Substitutions in a minibinder against a Comamonadaceae antitoxin

The target is an antitoxin from Comamonadaceae, or possibly one domain of it: MSLAQQIKPISYLKSHAADIIKNFATNPDPLIITQNGEAKMVVLDIQAYEQQQETMALLKLIAMGNKELAQGQFQEADDFFSEMAREE

The starting design is a 94-residue minibinder: SKPNDGNKFGQLFIFMAKVAKIVKAFKNKEDISKEELIKETKKNIKQAKLFIKYFSSLKEESEDDEEMRLIYKVAIKELKELEEILEEILKELQ

In silico complex, binder last:
Amino acid sequence: MSLAQQIKPISYLKSHAADIIKNFATNPDPLIITQNGEAKMVVLDIQAYEQQQETMALLKLIAMGNKELAQGQFQEADDFFSEMAREE
Amino acid sequence: SKPNDGNKFGQLFIFMAKVAKIVKAFKNKEDISKEELIKETKKNIKQAKLFIKYFSSLKEESEDDEEMRLIYKVAIKELKELEEILEEILKELQ
């Protein structure tokens, strides 16, 4: 994360909102908004936010798959797919 | 009848491992008959399509669970990418 470009005071958000949106097209890194010298807000490009949500879903999927593998309660793969093929 | 859904994510991992073996055999030109590799690739394309249909059905049944709907969406996305890889391998083999 580029330090100087990604930390701005709230006055910058108020006066440069359209520029912030445009800049996400080339630099989607989160923007940290400060007030009175304290970090108060994160501004994130909507596509970057959606990618974060999908990444979190992938990690949950991996965790569930690993738990299922560790439990060792699998039908044979061919049987699993045979049941799918007979779905009506 | 509905498929057994108790181990669906673990089965996805097993499937991904099978696809990875096909990709490795194709890229390394391993000692596998071309005809056998075509046969396995076609089988796994069919299985990917079934898996996509299965997870799509689960996603439709989960209209009130946004977390699970997103997890199913991601599973479908991964399966579609695997299907595309397998389709490309099959095209190169034929």

The site spans two target helices and their connecting loop. Binder helix 3 lies along the target's Gln53 to Met64, helix 1 reaches from its Leu61 to Phe81, and helix 2 covers its Phe80, Phe81 and Met84. All structures and changes in binding here are computed, not measured. Each trial builds on, and is compared with, the best design so far, and only improvements carry forward.

Trial 1 is N4G+L50Y. Binder Asn4 grazes the target, while Leu50 rests on target Met84 and Ala85. This variant's predicted binding is on par with the starting design's. Tyr50 only brushes Met84, suggesting that some packing here can be spared.

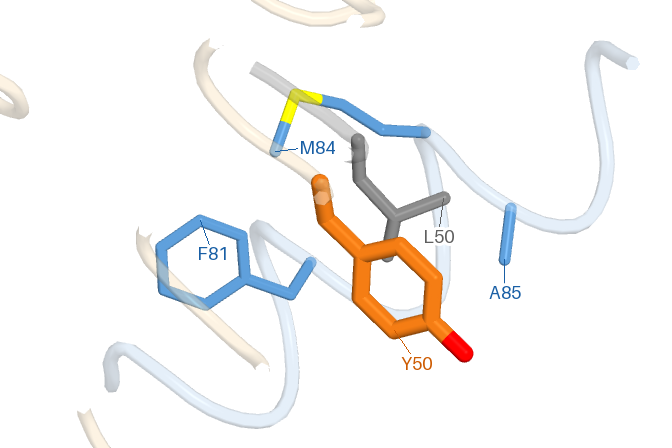
L50Y near target Phe81, Met84 and Ala85, with the old side chain gray, the new one orange and target residues blue. Only one of the repeated predictions is pictured each time, with dashes for its possible hydrogen bonds; the text follows the consensus of the predictions, so the two can differ.

Trial 2 is K2N+K18I+Q47N. Binder Lys2 has no lasting contact, Lys18 grazes target Phe81, and Gln47 lies against that ring. With these substitutions, the design becomes a tighter binder in the model, and all three stay. Ile18 brushes target Ala77 and Asn47 retains Phe81, which leaves the gain unexplained.

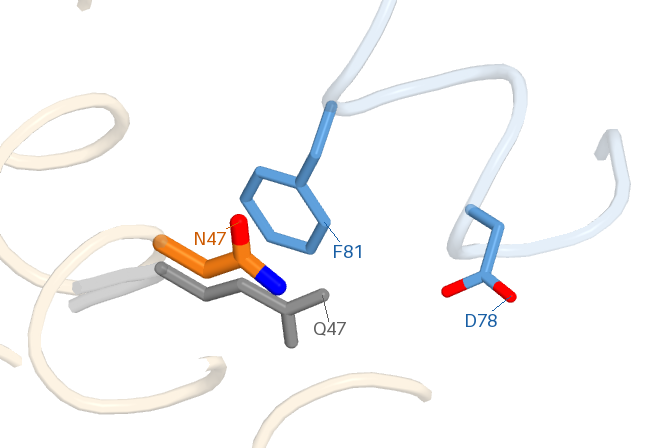
Q47N near target Asp78 and Phe81.

Trial 3, N2W+F13D, replaces the binder's unengaged Asn2 and its Phe13, which covers target Ile62, Gly65, Asn66 and Leu69. The binder is predicted to stick much as before. Asp13 loses Ile62 but hydrogen-bonds to the Asn66 backbone, and Trp2 reaches target Met84, so gains may offset losses.

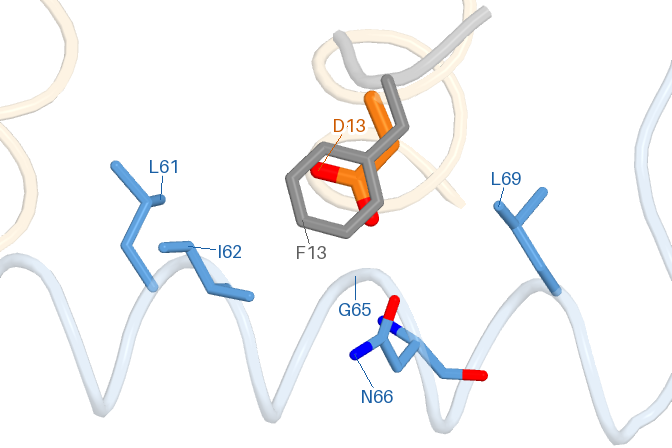
F13D near target Ile62, Gly65, Asn66 and Leu69.

Trial 4, K43R+E67Y, alters binder residues that form salt bridges with target Asp78 and Lys60, respectively. Predicted affinity moves downward. Arg43 keeps its bridge, whereas Tyr67 merely leans on Lys60, making the lost charge pair the likely cause.

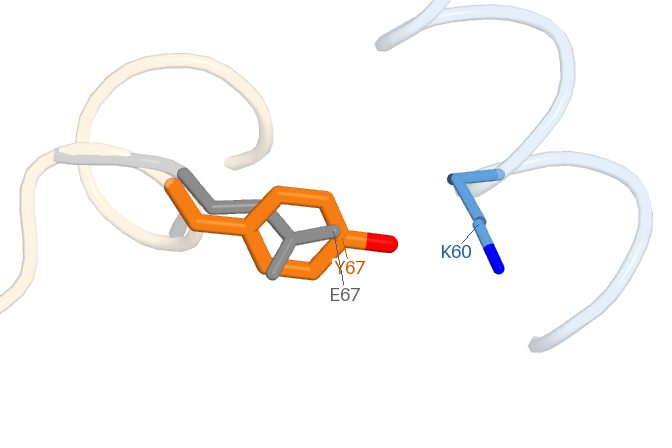
E67Y beside target Lys60.

Trial 5 is I71G+V74A. Binder Ile71 nestles among target Ala57, Lys60, Leu61 and Met64, while Val74 meets target Glu54 and Leu58. This variant's computed binding is far weaker. Gly71 hardly reaches the target and Ala74 retains only Leu58. Less nonpolar surface is probably buried, and glycine may also loosen helix 3.

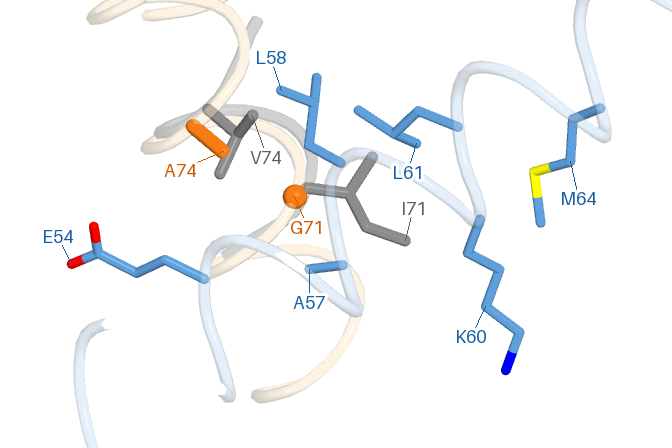
I71G+V74A facing target Ala57, Leu58, Leu61 and Met64.

Trial 6 is G6D+Y54F+E78Q. Binder Gly6 skims target Glu68 and Gln73, Tyr54 touches target Met84, and Glu78 has no stable partner. The design becomes neither a tighter nor a weaker binder in the model. Phe54 still meets Met84, so the tyrosine hydroxyl seems dispensable.

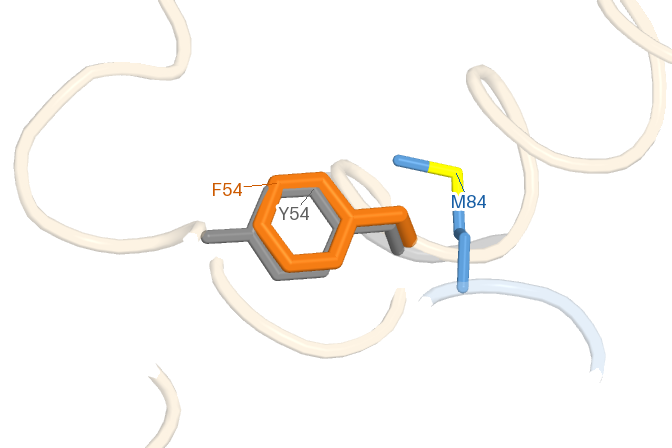
Y54F beside target Met84.

Trial 7 is E67G+A75Y. Binder Glu67 pairs with target Lys60, and Ala75 grazes target Leu61. The binder is expected to stick far less tightly. It cannot be placed reliably, so its new contacts are unknown. Losing the charge or crowding the interface with tyrosine could be responsible.

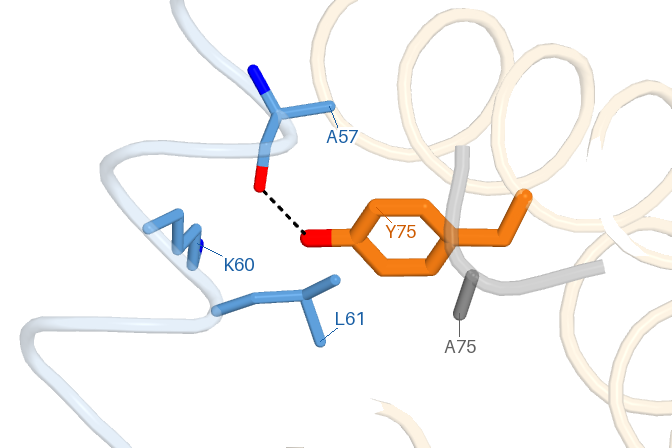
A75Y near target Ala57, Lys60 and Leu61.

Trial 8, P3V+N7I, changes the binder's N-terminal loop. Pro3 currently lacks a steady contact, while Asn7 touches target Gln73 and hydrogen-bonds to Gln75. Predicted affinity rises, and both substitutions stay. Val3 settles against target Phe80, Glu83 and Met84, its backbone bonding to Glu87, and Ile7 spreads over target Gln73, Phe74, Gln75 and Phe80. These nonpolar side chains plausibly anchor the loop.

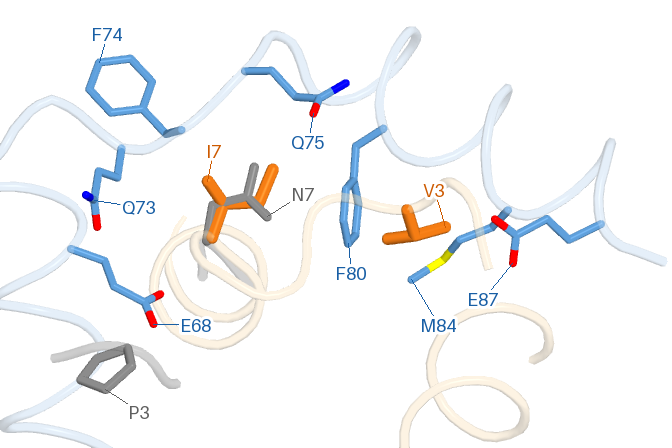
P3V+N7I near target Phe74, Phe80, Met84 and Glu87.

Trial 9 is D5P+F13L. Binder Asp5 is unengaged, and Phe13 covers target Ile62, Gly65, Asn66 and Leu69. This variant's modelled binding is stronger, making it the best design so far. Leu13 keeps the same partners, Pro5 finds none, and binder Glu78 now meets target Leu58. Leucine may fit better or proline may stiffen the loop, but their effects cannot be separated.

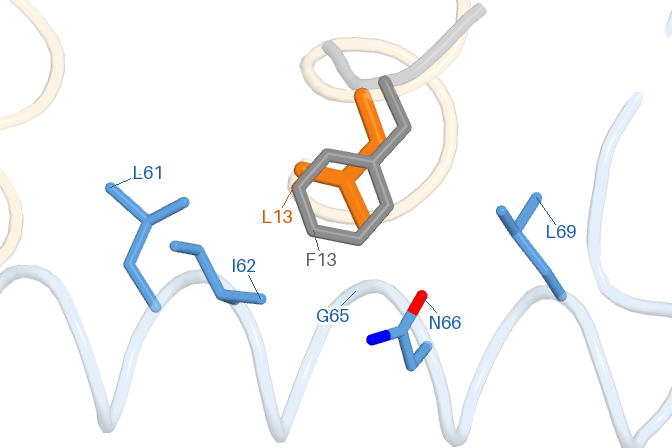
F13L near target Ile62, Gly65, Asn66 and Leu69.

Trial 10 is L12Q+I14L. Binder Leu12 contacts target Leu61, and Ile14 contacts target Leu69 and Phe74. Once both change, the design becomes a much weaker binder in the prediction. Gln12 now sits by target Ala77 and Phe80, bonding to the Gln75 backbone, while Leu14 disengages. Such different partners suggest a rearranged interface.

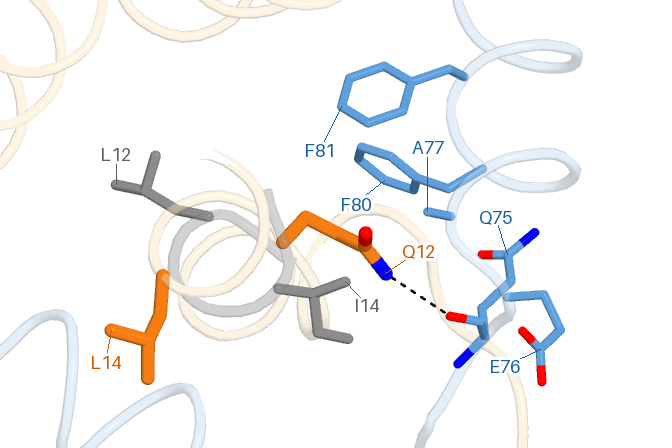
L12Q+I14L near target Gln75, Ala77 and Phe80, with the old binder overlaid on the new pose.

Trial 11 is K8A+G10S. Binder Lys8 grazes target Glu68, to which the Gly10 backbone hydrogen-bonds. The binder is expected to hold on about as before. Ser10 keeps that bond and adds another to the target's Gln73 backbone, but packing lost at binder Leu13 and Ile71 may cancel any benefit.

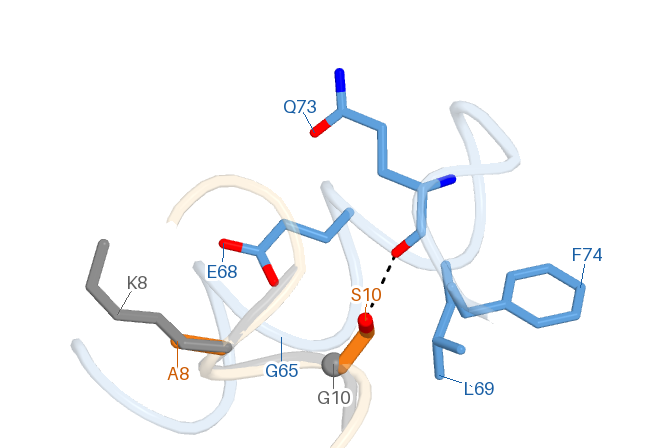
K8A+G10S near target Glu68, Leu69 and Gln73.

Trial 12 is F15M+L70M. Binder Phe15 meets target Phe81, and Leu70 meets target Gln53 and Ala57. Computed affinity falls. Met15 retains Phe81, but Met70 keeps only Ala57. Flexible methionines may fill these places less snugly.

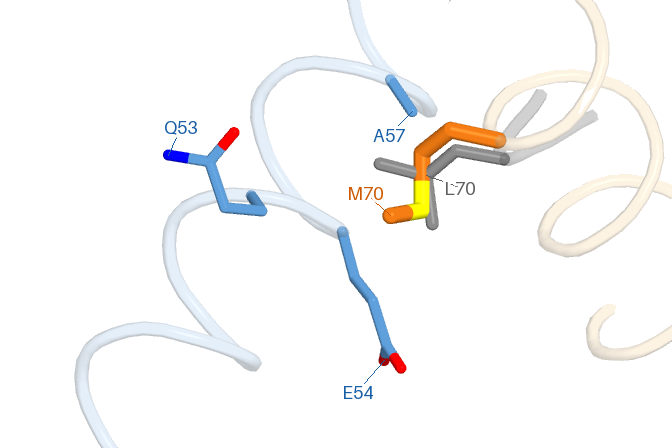
L70M near target Gln53, Glu54 and Ala57.

Trial 13 is L13K+L70A+E78K. Binder Leu13 covers the patch around target Gly65, Leu70 touches target Gln53 and Ala57, and Glu78 touches target Leu58. This variant's predicted binding is weaker. Lys13 hydrogen-bonds to target Asn66 but leaves Ile62 and Gly65, Ala70 scarcely reaches Ala57, and Lys78 disengages. Reduced packing probably contributes, as may the lost bridge from binder Lys73 to target Glu54.

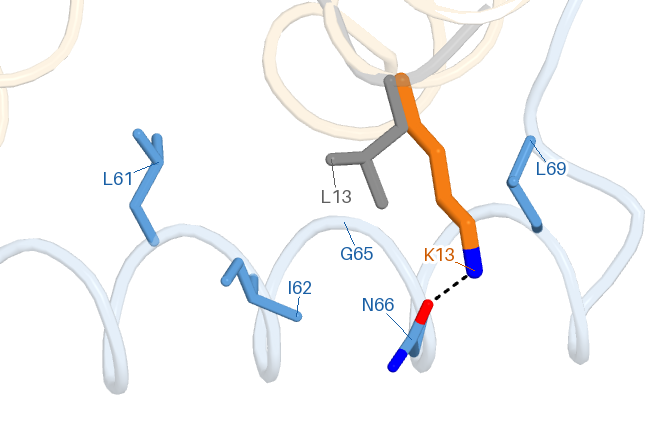
L13K near target Ile62, Asn66 and Leu69.

Trial 14 is Q11I+N47H. Binder Gln11 touches target Phe74, Gln75 and Phe80 and bonds to the Gln75 backbone, while Asn47 meets target Phe81. The design becomes a weaker binder in the model. His47 retains Phe81, and Ile11 shifts to target Ala77, Phe80 and Phe81. Isoleucine cannot supply glutamine's hydrogen bond, which may explain the decline.

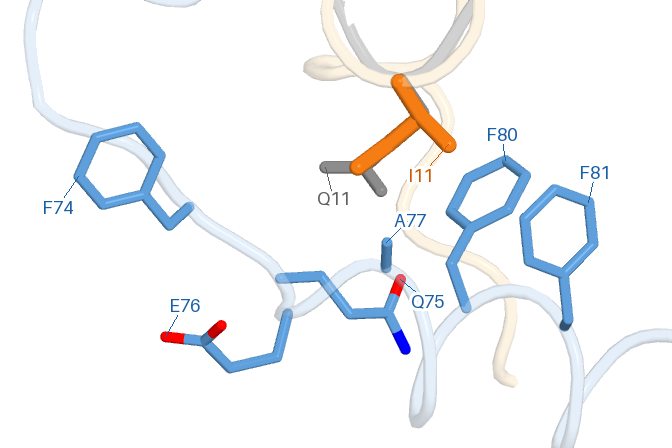
Q11I near target Phe74, Gln75, Ala77 and Phe80.

Trial 15 is F15I+F51Y+K73A. Binder Phe15 touches target Phe81, Phe51 lies against target Phe80, Phe81 and Met84, and Lys73 pairs with target Glu54. The binder is predicted to stick much less tightly. Ile15 and Tyr51 keep their partners, while the salt bridge disappears. That loss, a smaller side chain at 15 or a hydroxyl among nonpolar neighbours could each contribute.

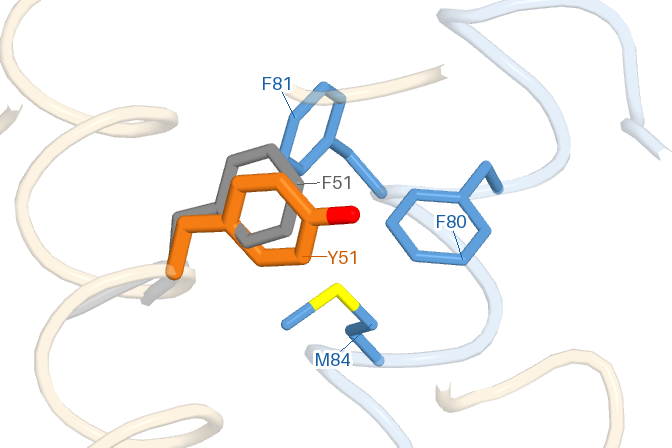
F51Y near target Phe80, Phe81 and Met84.

Trial 16 is N47S+L50F. Binder Asn47 rests on target Phe81, and Leu50 on target Met84 and Ala85. Predicted affinity drops sharply. Neither new residue holds a contact, and the binder's N-terminus loses hydrogen bonds to target Glu87. Since tyrosine at 50 is tolerated in trial 1, before the loop changes, ring size alone is a doubtful explanation.

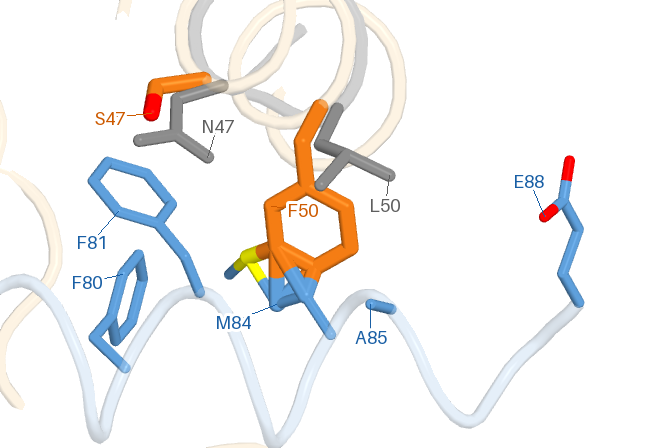
N47S+L50F near target Phe81, Met84 and Ala85.

Trial 17 is I7Y+G10H. Binder Ile7 spans the target's connecting loop and Phe80, and the Gly10 backbone bonds to target Glu68. This variant's computed binding is weaker. His10 keeps the bond and reaches target Gly65 and Leu69, while Tyr7 trades Phe80 for Leu69. Binder Gln11 also loses packing, so the larger rings may displace their neighbours.

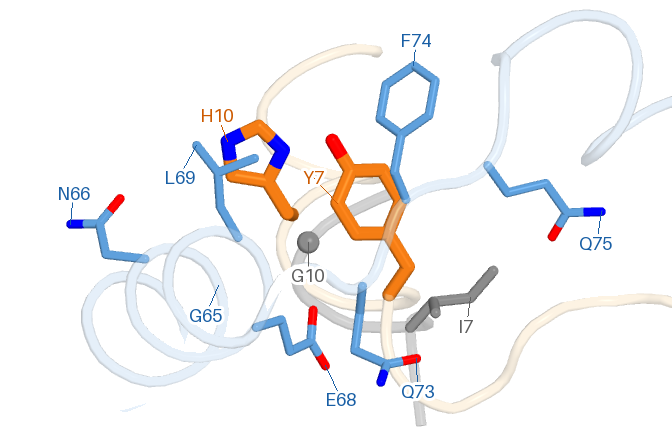
I7Y+G10H near target Glu68, Leu69, Gln73 and Phe74.

The best design overall comes from trial 9 and carries K2N+P3V+D5P+N7I+F13L+K18I+Q47N. Its interface is confidently modelled, and it is predicted to bind far better than the start: SNVNPGIKFGQLLIFMAIVAKIVKAFKNKEDISKEELIKETKKNIKNAKLFIKYFSSLKEESEDDEEMRLIYKVAIKELKELEEILEEILKELQ

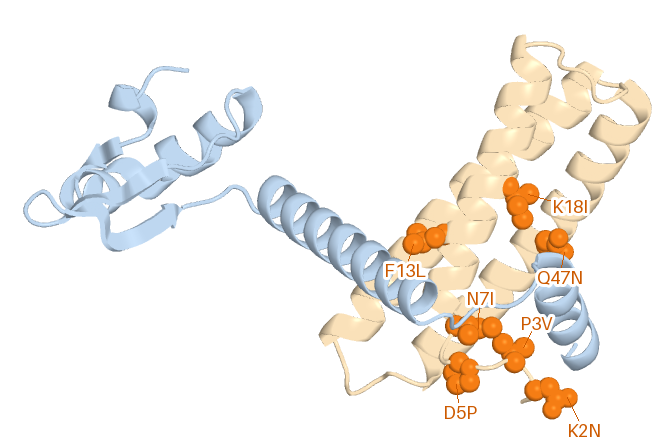
The final complex, with the target pale blue, the binder pale orange and side chains that differ from the start as orange spheres.

Against this target, the predictions favor broad nonpolar packing supported by polar anchors, although no substitution is tested alone. In the binder's loop, branched Val3 and Ile7 suit the surface around target Phe80. Binder Phe15, Asn47, Leu50 and Phe51 cover the region of target Phe81 and Met84. Aliphatic side chains at binder positions 12, 13, 14, 70, 71 and 74 line the target from Gln53 to Phe74.

The favored polar anchors are binder Gln11 on the target's Gln75 backbone, an acid at 67 facing target Lys60, and bases at 43 and 73 facing target Asp78 and Glu54. The predictions disfavor combinations that strip side chains from helix 3, break its salt bridges, make position 12 polar, or put rings at 7, 10 or 75.